Side-chain edits in a minibinder against an ArsR family regulator

A methionine at the very start of the target's chain offered a binder two things at once: a flexible nonpolar side chain and a backbone available for hydrogen bonding. The target was an ArsR family transcriptional regulator from Clostridiaceae, or possibly one domain of it, and the binder had 72 residues. All structures and effects described here were predicted, and none was measured.

Target sequence: MRILHLLSDGELCACELEGILSMSQSNVSRHLAKLNEALVTDYRKDAKYSYYRLKKETLKSYPFISSMIESLKGEKIYEEDRKRLQEYRVKNYNCESLKDNVLLFMNEERIV

Starting binder sequence: SLEEAIQKAKDFLKETEEKQKSDPSEAGRKDVKLFAAIAWTFLERLKEDFGPEAGKEDFPELERRFGDLYNN

In silico complex, binder last:
Amino acid sequence: MRILHLLSDGELCACELEGILSMSQSNVSRHLAKLNEALVTDYRKDAKYSYYRLKKETLKSYPFISSMIESLKGEKIYEEDRKRLQEYRVKNYNCESLKDNVLLFMNEERIV
Amino acid sequence: SLEEAIQKAKDFLKETEEKQKSDPSEAGRKDVKLFAAIAWTFLERLKEDFGPEAGKEDFPELERRFGDLYNN
Repeated sequence: MRILHLLSDGELCACELEGILSMSQSNVSRHLAKLNEALVTDYRKDAKYSYYRLKKETLKSYPFISSMIESLKGEKIYEEDRKRLQEYRVKNYNCESLKDNVLLFMNEERIV
Repeated sequence: SLEEAIQKAKDFLKETEEKQKSDPSEAGRKDVKLFAAIAWTFLERLKEDFGPEAGKEDFPELERRFGDLYNN
């Protein structure tokens, strides 16, 4: 659900998910593969990166997906993830720039 | 909350079971199977996020009922 809450705000590449969630590449890749197989997510290629997103056709056909995400928004786990996403967006990082700065972002102590 | 998410899964399960009864066609069965697979995926992700103790009274029942929908 952590990946799904982040994708509810927009597209993200695997590197962005790794950095924001503090998850390994293999863990993120495994979760995304399962979500793609269930038709919950898809992706588009832009240059050398795949940008993952909630599949709009699936969300329209299965409104309970959005309802589940909304019901969980108040949970601390997902709130902290969304705060990291907002900090990431404020810094204007992207998939290219994050590759060069992922250690700085992941190692940065968060000050509320 | 997790409780609200579990309740929505229960509500969706009930709706899906009712749709299966009202539309026994091949197209209706395909829709029910896809619903069950997606709901099963969501339940697995919830267990990973909240640990095995969260929802342990509800998750086995929900998983069983969604599995029955998938196989029927």

The binder's first helix lay along target Phe64, Ser67, Met68, Ser71 and Leu72. Its second ran from target Tyr62 past Met1 to Tyr78. Each mutant was made from the best design so far, the incumbent, and compared with it.

The predicted affinity conferred by E4Y trailed that of the starting design. Binder Glu4, in the first helix, had only grazed target Ser71, yet with tyrosine there the binder could not be placed reliably. So faint an original contact did not explain the loss, and the edit was dropped.

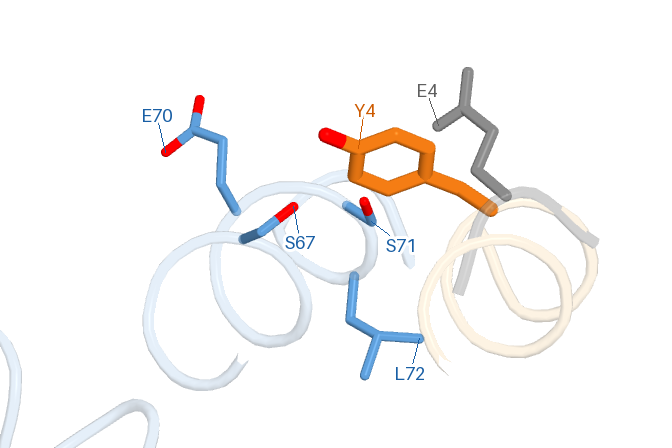
E4Y laid onto the earlier pose near target Ser67, Glu70, Ser71 and Leu72, with the old side chain gray, the new one orange and target residues blue. Dashes in these pictures mark polar contacts in a single prediction; the text follows the consensus of the predictions, so the two can differ.

Swapped into the incumbent, A5V did not appreciably alter modelled binding. Valine met target Met68 and Leu72 from the first helix just as alanine had, while binder Lys8 traded its packing for a hydrogen bond to target Ser71. The extra methyl groups reached no new partner, and alanine stayed.

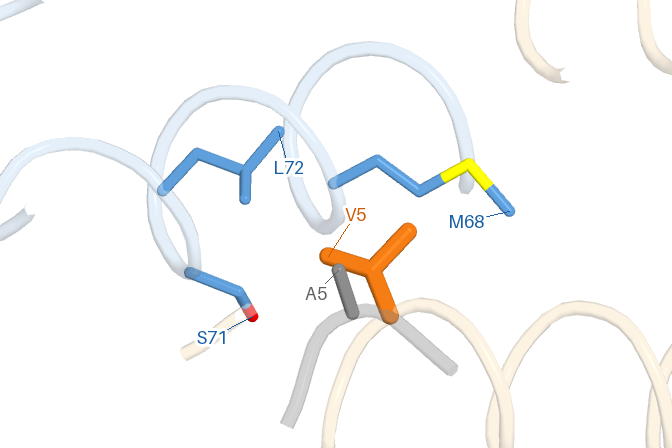
A5V beside target Met68, Ser71 and Leu72.

In the presence of L2Y, predicted binding appeared diminished. Binder Leu2, at the head of the first helix, had hydrogen-bonded to target Glu75 through its backbone, and the mutant had no dependable bound arrangement. Since tyrosine offers the same backbone, that contact left the result unexplained. Leucine was retained.

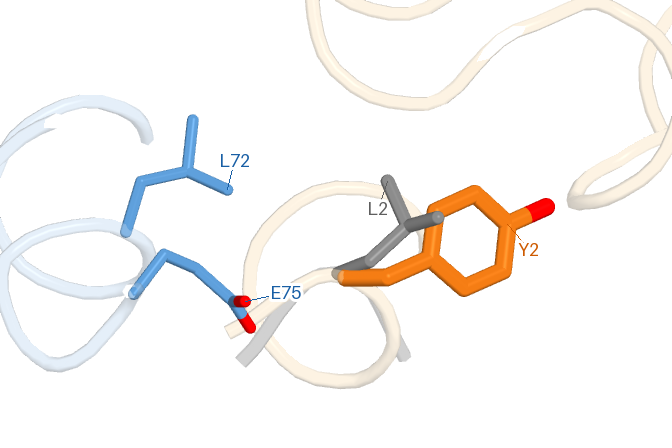
L2Y laid onto the earlier pose, with target Leu72 and Glu75.

Computed affinity after S1E stood below that of the incumbent. Binder Ser1, in the terminal loop, had made a main-chain hydrogen bond with the backbone of target Ser71. The mutant's placement was uncertain, so repulsion from nearby target Glu75 was only a possible cause. The edit was discarded.

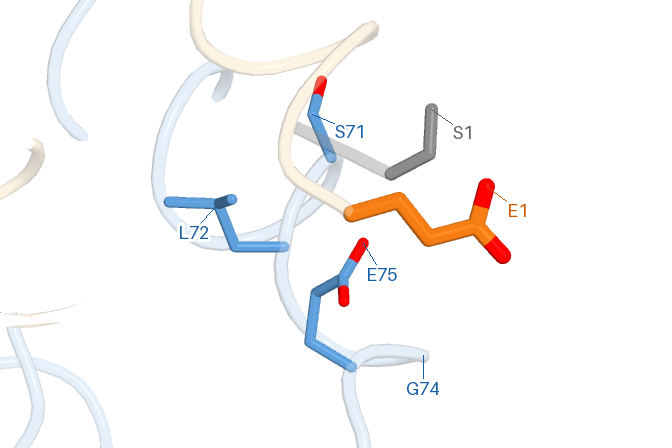
S1E laid onto the earlier pose, with target Ser71, Leu72, Gly74 and Glu75.

By the model's reckoning, the F35Y mutant was about as good a binder as the incumbent. Either ring rested against target Tyr62 from the second helix, and the added hydroxyl found no hydrogen-bonding partner on the target. The starting design remained the incumbent.

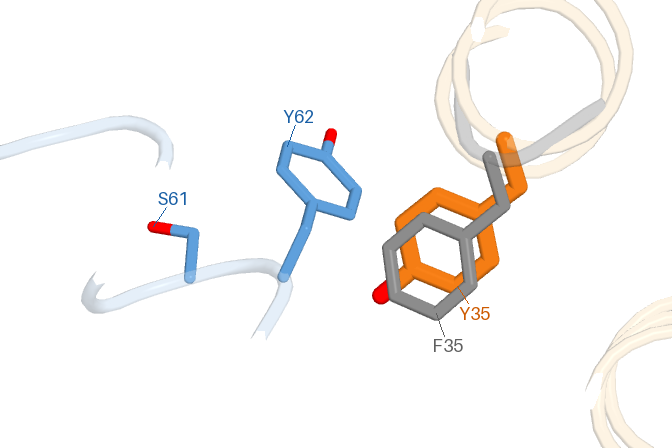
F35Y beside target Ser61 and Tyr62.

The R45F mutant was predicted to bind far more avidly than the incumbent, and replaced it. Binder Arg45, in the second helix, had touched target Met1 but held its positive charge close to target Lys34. Phenylalanine kept the Met1 contact and also packed against target His31, Lys34 and Leu35. The edit probably both relieved a repulsion and filled a nonpolar site, since the hydrocarbon stem of a lysine makes a good surface for a ring. Elsewhere, binder Asp31 gained a hydrogen bond to target Tyr62, and binder Phe12 reached target Pro63 and Ser67.

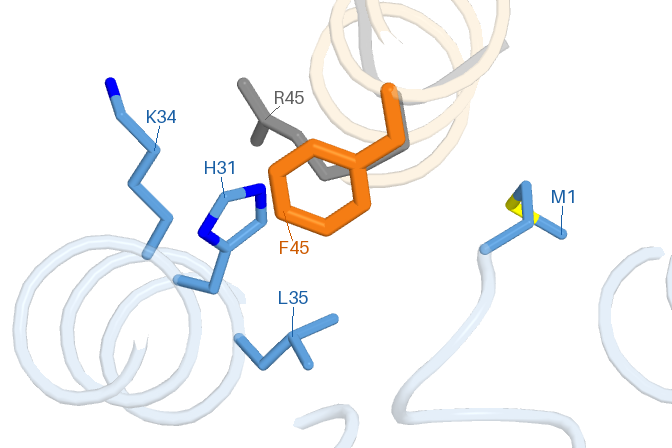
R45F among target Met1, His31, Lys34 and Leu35.

The predicted affinity conferred by D31L roughly equalled that of the new incumbent. This second-helix position exchanged its hydrogen bond to target Tyr62 for packing against the same residue. A tyrosine can accept either kind of partner, and the trade was apparently even, so aspartate stayed.

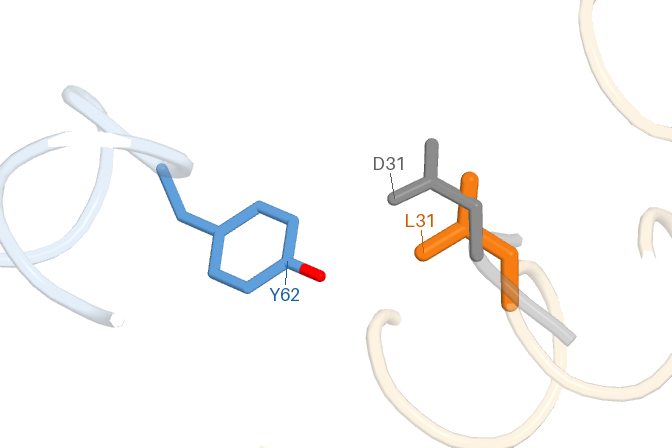
D31L beside target Tyr62.

Swapped into the incumbent, I38W left computed binding essentially unchanged. Binder Ile38, midway along the second helix, had nestled against target Val40, Tyr62, Phe64 and Ile65. Tryptophan kept Tyr62 and Ile65, reached target Thr58 and Ala38, and hydrogen-bonded to the latter's backbone. Losing Val40 and Phe64 may have offset those gains, and the edit was not kept.

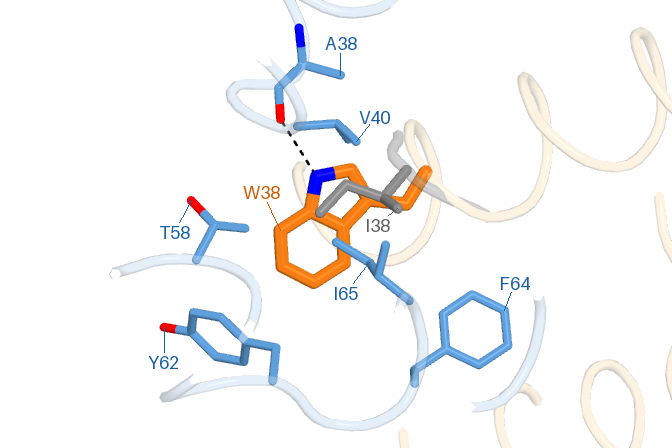
I38W among target Ala38, Val40, Thr58, Tyr62, Phe64 and Ile65.

In the presence of K8G/D31I/F42V/E44Q, modelled binding appeared greatly diminished, and the set was rejected. Binder Phe42, in the second helix, had filled a hydrophobic pocket formed by target Met1, Leu4, Val40, Phe64, Ile65 and Met68, whereas valine reached only Met68. The hydrogen bond from binder Asp31 and a salt bridge from binder Glu44 to target Lys34 also vanished. The underfilled pocket was a likely cause, though no edit was tested alone.

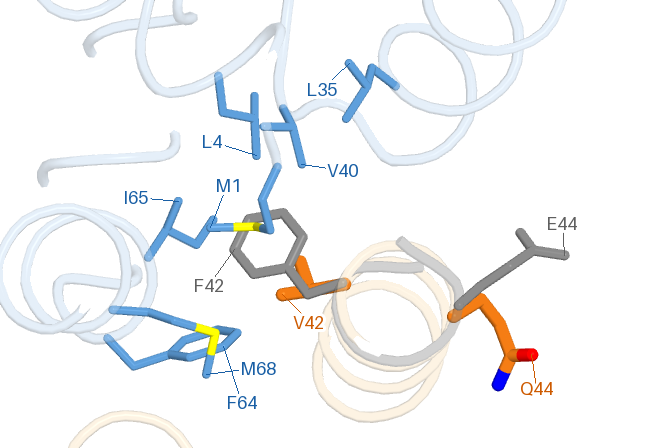
F42V and E44Q, with target residues including Met1, Leu4, Val40, Phe64, Ile65 and Met68.

Predicted affinity after F12E/F35Y/A39P/E48D stood about level with that of the incumbent. Binder Glu12, in the first helix, gave up target Pro63 and Ser67 but kept Phe64 and hydrogen-bonded to Tyr62. In the second helix, binder Tyr35 still met target Tyr62, and binder Pro39 still met target Phe64, although proline often strains a helix. Binder Asp48 preserved the salt bridge to target Arg30 and the hydrogen bond to His31. Keeping these partners may explain the tie, which left the incumbent in place.

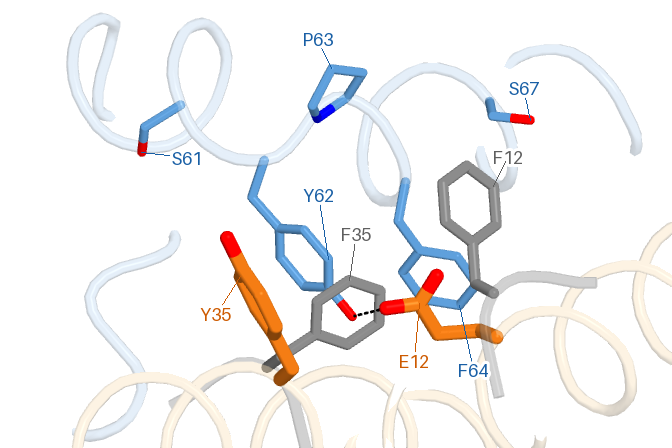
F12E and F35Y near target Ser61, Tyr62, Pro63, Phe64 and Ser67.

By the model's reckoning, the D49W mutant was a far weaker binder than the incumbent. Binder Asp49, late in the second helix, had hydrogen-bonded to the backbone of target Met1 and to target Tyr78 while lying against target Arg2. With tryptophan, no convincing complex emerged. A bulky indole cannot accept hydrogen bonds as a carboxylate does, which plausibly accounted for the loss. Aspartate stayed.

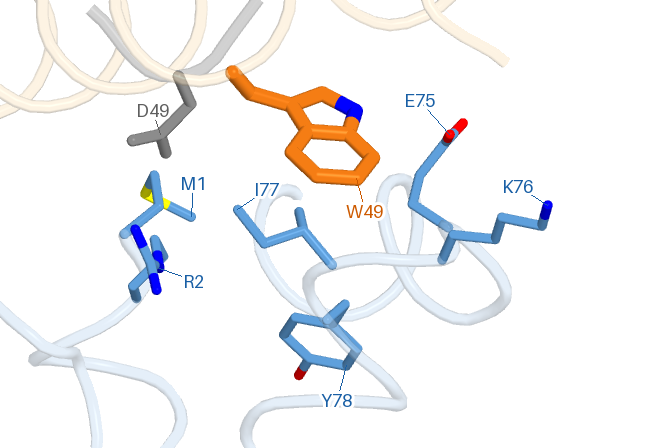
D49W near target Met1, Arg2, Glu75, Ile77 and Tyr78.

The F12Y/F42I/E48Y/D49I mutant was expected to bind far less avidly than the incumbent, and was set aside. It lacked the pocket-filling ring of binder Phe42 and the acids that had engaged target Arg30, His31, Met1 and Tyr78. Its position on the target was unresolved, and the blame could not be divided among the edits.

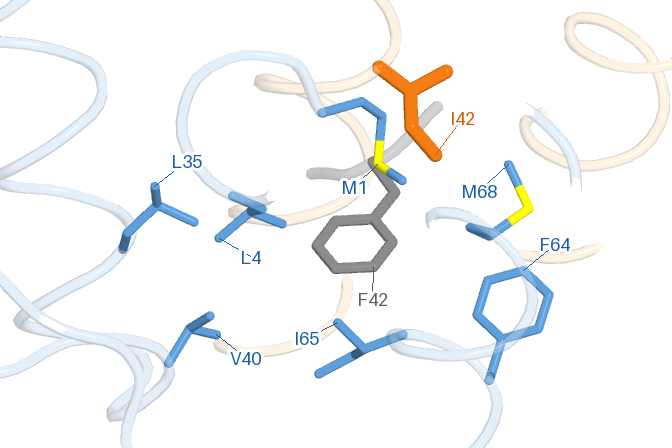
F42I with target Met1, Leu4, Leu35, Val40, Phe64, Ile65 and Met68.

The computed affinity conferred by L34A exceeded that of the incumbent, and the edit was carried forward alongside R45F. Binder Leu34, in the second helix, had touched target Leu39 and Tyr62, while alanine touched only Tyr62. Nothing new formed elsewhere, so the contacts did not explain the improvement.

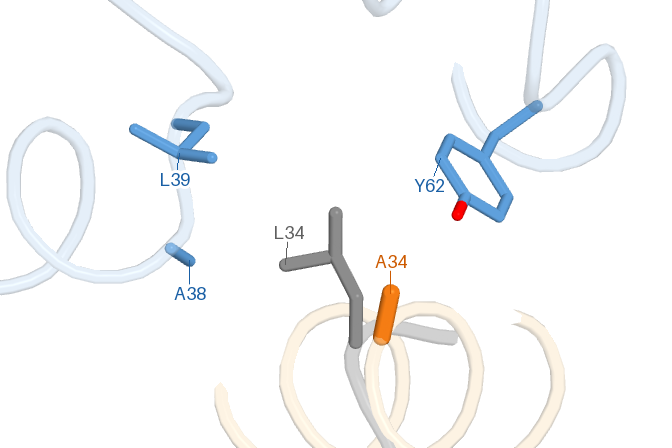
L34A beside target Ala38, Leu39 and Tyr62.

Swapped into the incumbent, L2G/T41D/F42E severely impaired predicted binding, and the set was dropped. No trustworthy bound structure was obtained. Binder Leu2 had contributed through its backbone, and binder Thr41 had only skimmed target Lys34 and Ala38. Suspicion therefore fell mainly on F42E, because burying a charge in a hydrophobic pocket is costly, although the mutant did not isolate it.

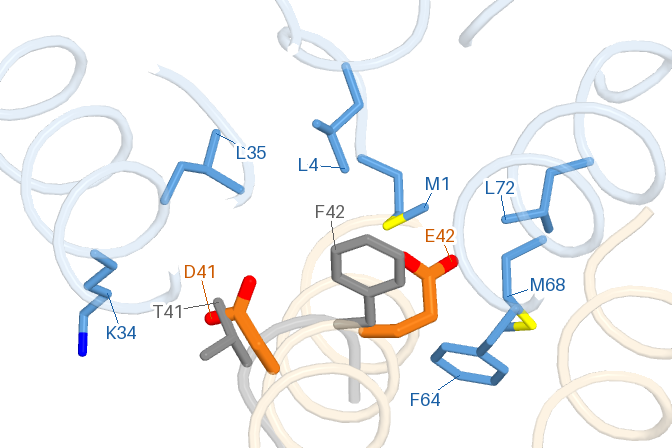
F42E and T41D laid onto the earlier pose, with target residues including Met1, Leu4, Lys34, Phe64 and Met68.

In the presence of L2I/D31E/F42L/F45L, computed binding appeared sharply diminished, and the incumbent stood. Binder Leu42 retained target Phe64, Ile65 and Met68 but lost Met1, Leu4 and Val40, and binder Leu45 reached only target Met1. Binder Ile2 kept the backbone hydrogen bond, while binder Glu31 let go of target Tyr62. The thinner packing suggested that nonpolar character alone was insufficient at binder positions 42 and 45, and that the breadth of a ring mattered too.

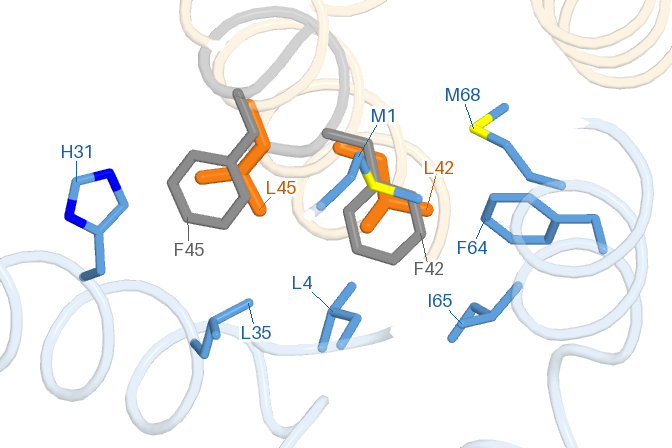
F42L and F45L among target Met1, Leu4, His31, Leu35, Phe64, Ile65 and Met68.

Modelled affinity after K8L/A9Q/F35M stood above that of the incumbent, and all three edits were kept. In the binder's first helix, Lys8 and Ala9 had merely brushed the target. Leu8 now packed against target Ser67 and Met68, and Gln9 against target Phe64 and Met68. Binder Met35 held target Tyr62 but lost Phe64, and binder Phe12 lost target Pro63 and Ser67. Better coverage around target Met68 may have outweighed these losses, but the credit belonged to the set.

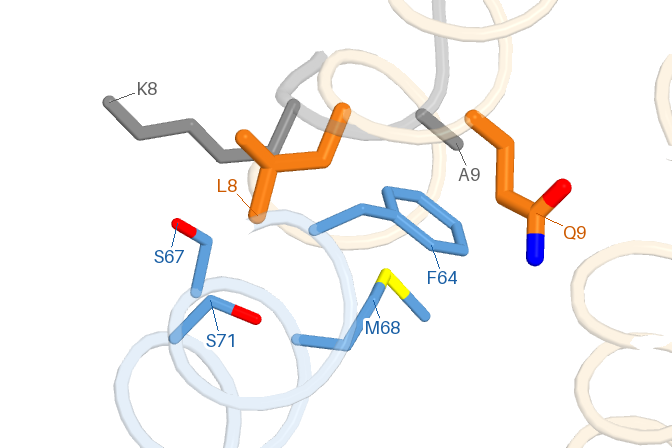
K8L and A9Q beside target Phe64, Ser67, Met68 and Ser71.

By the model's reckoning, the S1K/A5Y/F12V/D49W mutant was a much weaker binder than the incumbent, and it was rejected. Binder Trp49 met target Glu75 and Ile77 in place of Met1, Arg2 and Tyr78. Binder Tyr5 left target Met68 and hydrogen-bonded to Ser71 and Glu75, while binder Val12 still touched target Phe64. The whole binder shifted, and its first two residues lost their backbone hydrogen bonds. New contacts, including a salt bridge from binder Lys33 to target Glu37, evidently did not compensate.

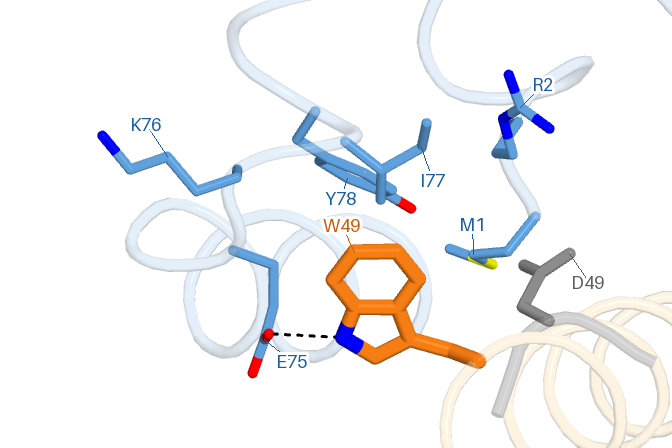
D49W with target Met1, Arg2, Glu75, Ile77 and Tyr78.

The L2G/A34L/A37L/E44R mutant was predicted to bind more avidly than the incumbent, and succeeded it. In the second helix, binder Leu37 reached target Glu37 and Ala38, where alanine had made no lasting contact. The restored binder Leu34 covered target Ala38, Leu39 and Tyr62. Binder Gly2 kept the backbone bond to target Glu75, and binder Arg44 had no consistent partner on the target. The paired leucines may have extended the packed surface, but since L34A alone had helped earlier, its reversal could not be assumed beneficial.

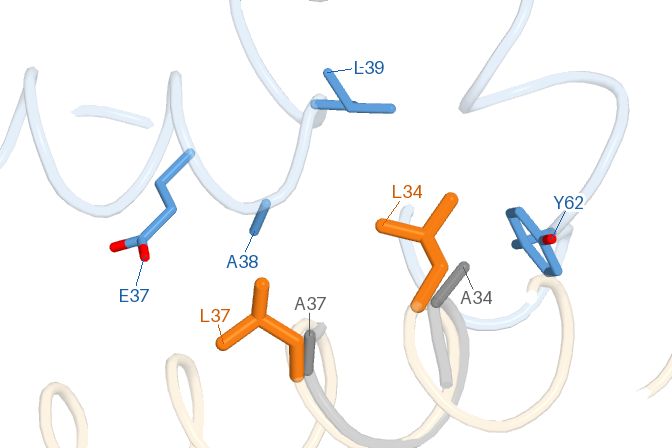
A34L and A37L beside target Glu37, Ala38, Leu39 and Tyr62.

That mutant was the best design overall. It differed from the start by L2G/K8L/A9Q/F35M/A37L/E44R/R45F and was predicted to bind far better, through a confidently modelled interface.

Final binder sequence: SGEEAIQLQKDFLKETEEKQKSDPSEAGRKDVKLMALIAWTFLRFLKEDFGPEAGKEDFPELERRFGDLYNN

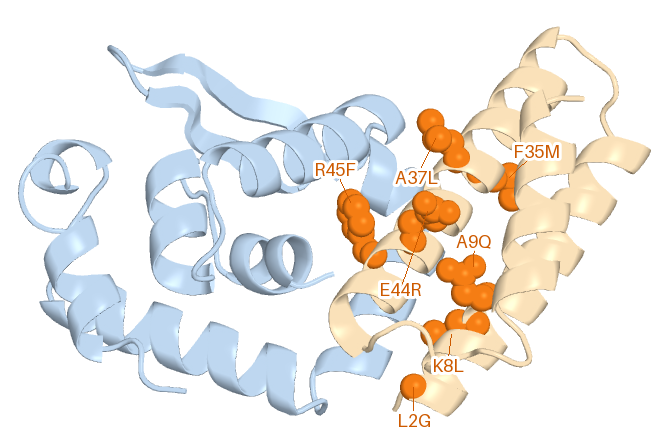
The final complex, with the target pale blue, the binder pale orange and the side chains that differ from the start shown as orange spheres.

For this target, the predictions favored two phenylalanines on the binder's second helix: Phe42 in the pocket lined by target Met1, Leu4, Val40, Phe64, Ile65 and Met68, and Phe45 against target Met1, His31, Lys34 and Leu35. Beside them they favored binder Asp49, bonded to target Tyr78 and the Met1 backbone. Either acid at binder position 48 could engage target Arg30 and His31.

Around this core, the predictions favored added packing from binder Leu8 and Gln9 near target Met68 and from binder Leu37 near target Ala38, each supported only in combination. Binder positions 12, 31, 34, 35 and 38, around target Tyr62 and Phe64, tolerated varied side chains that stayed in contact.

The predictions disfavored arginine at binder position 45, tryptophan at 49, and every set that put a smaller or charged residue at 42. They also disfavored glutamate at binder position 1 and tyrosine at 2 or 4, near a chain end that met the target mainly through its backbone.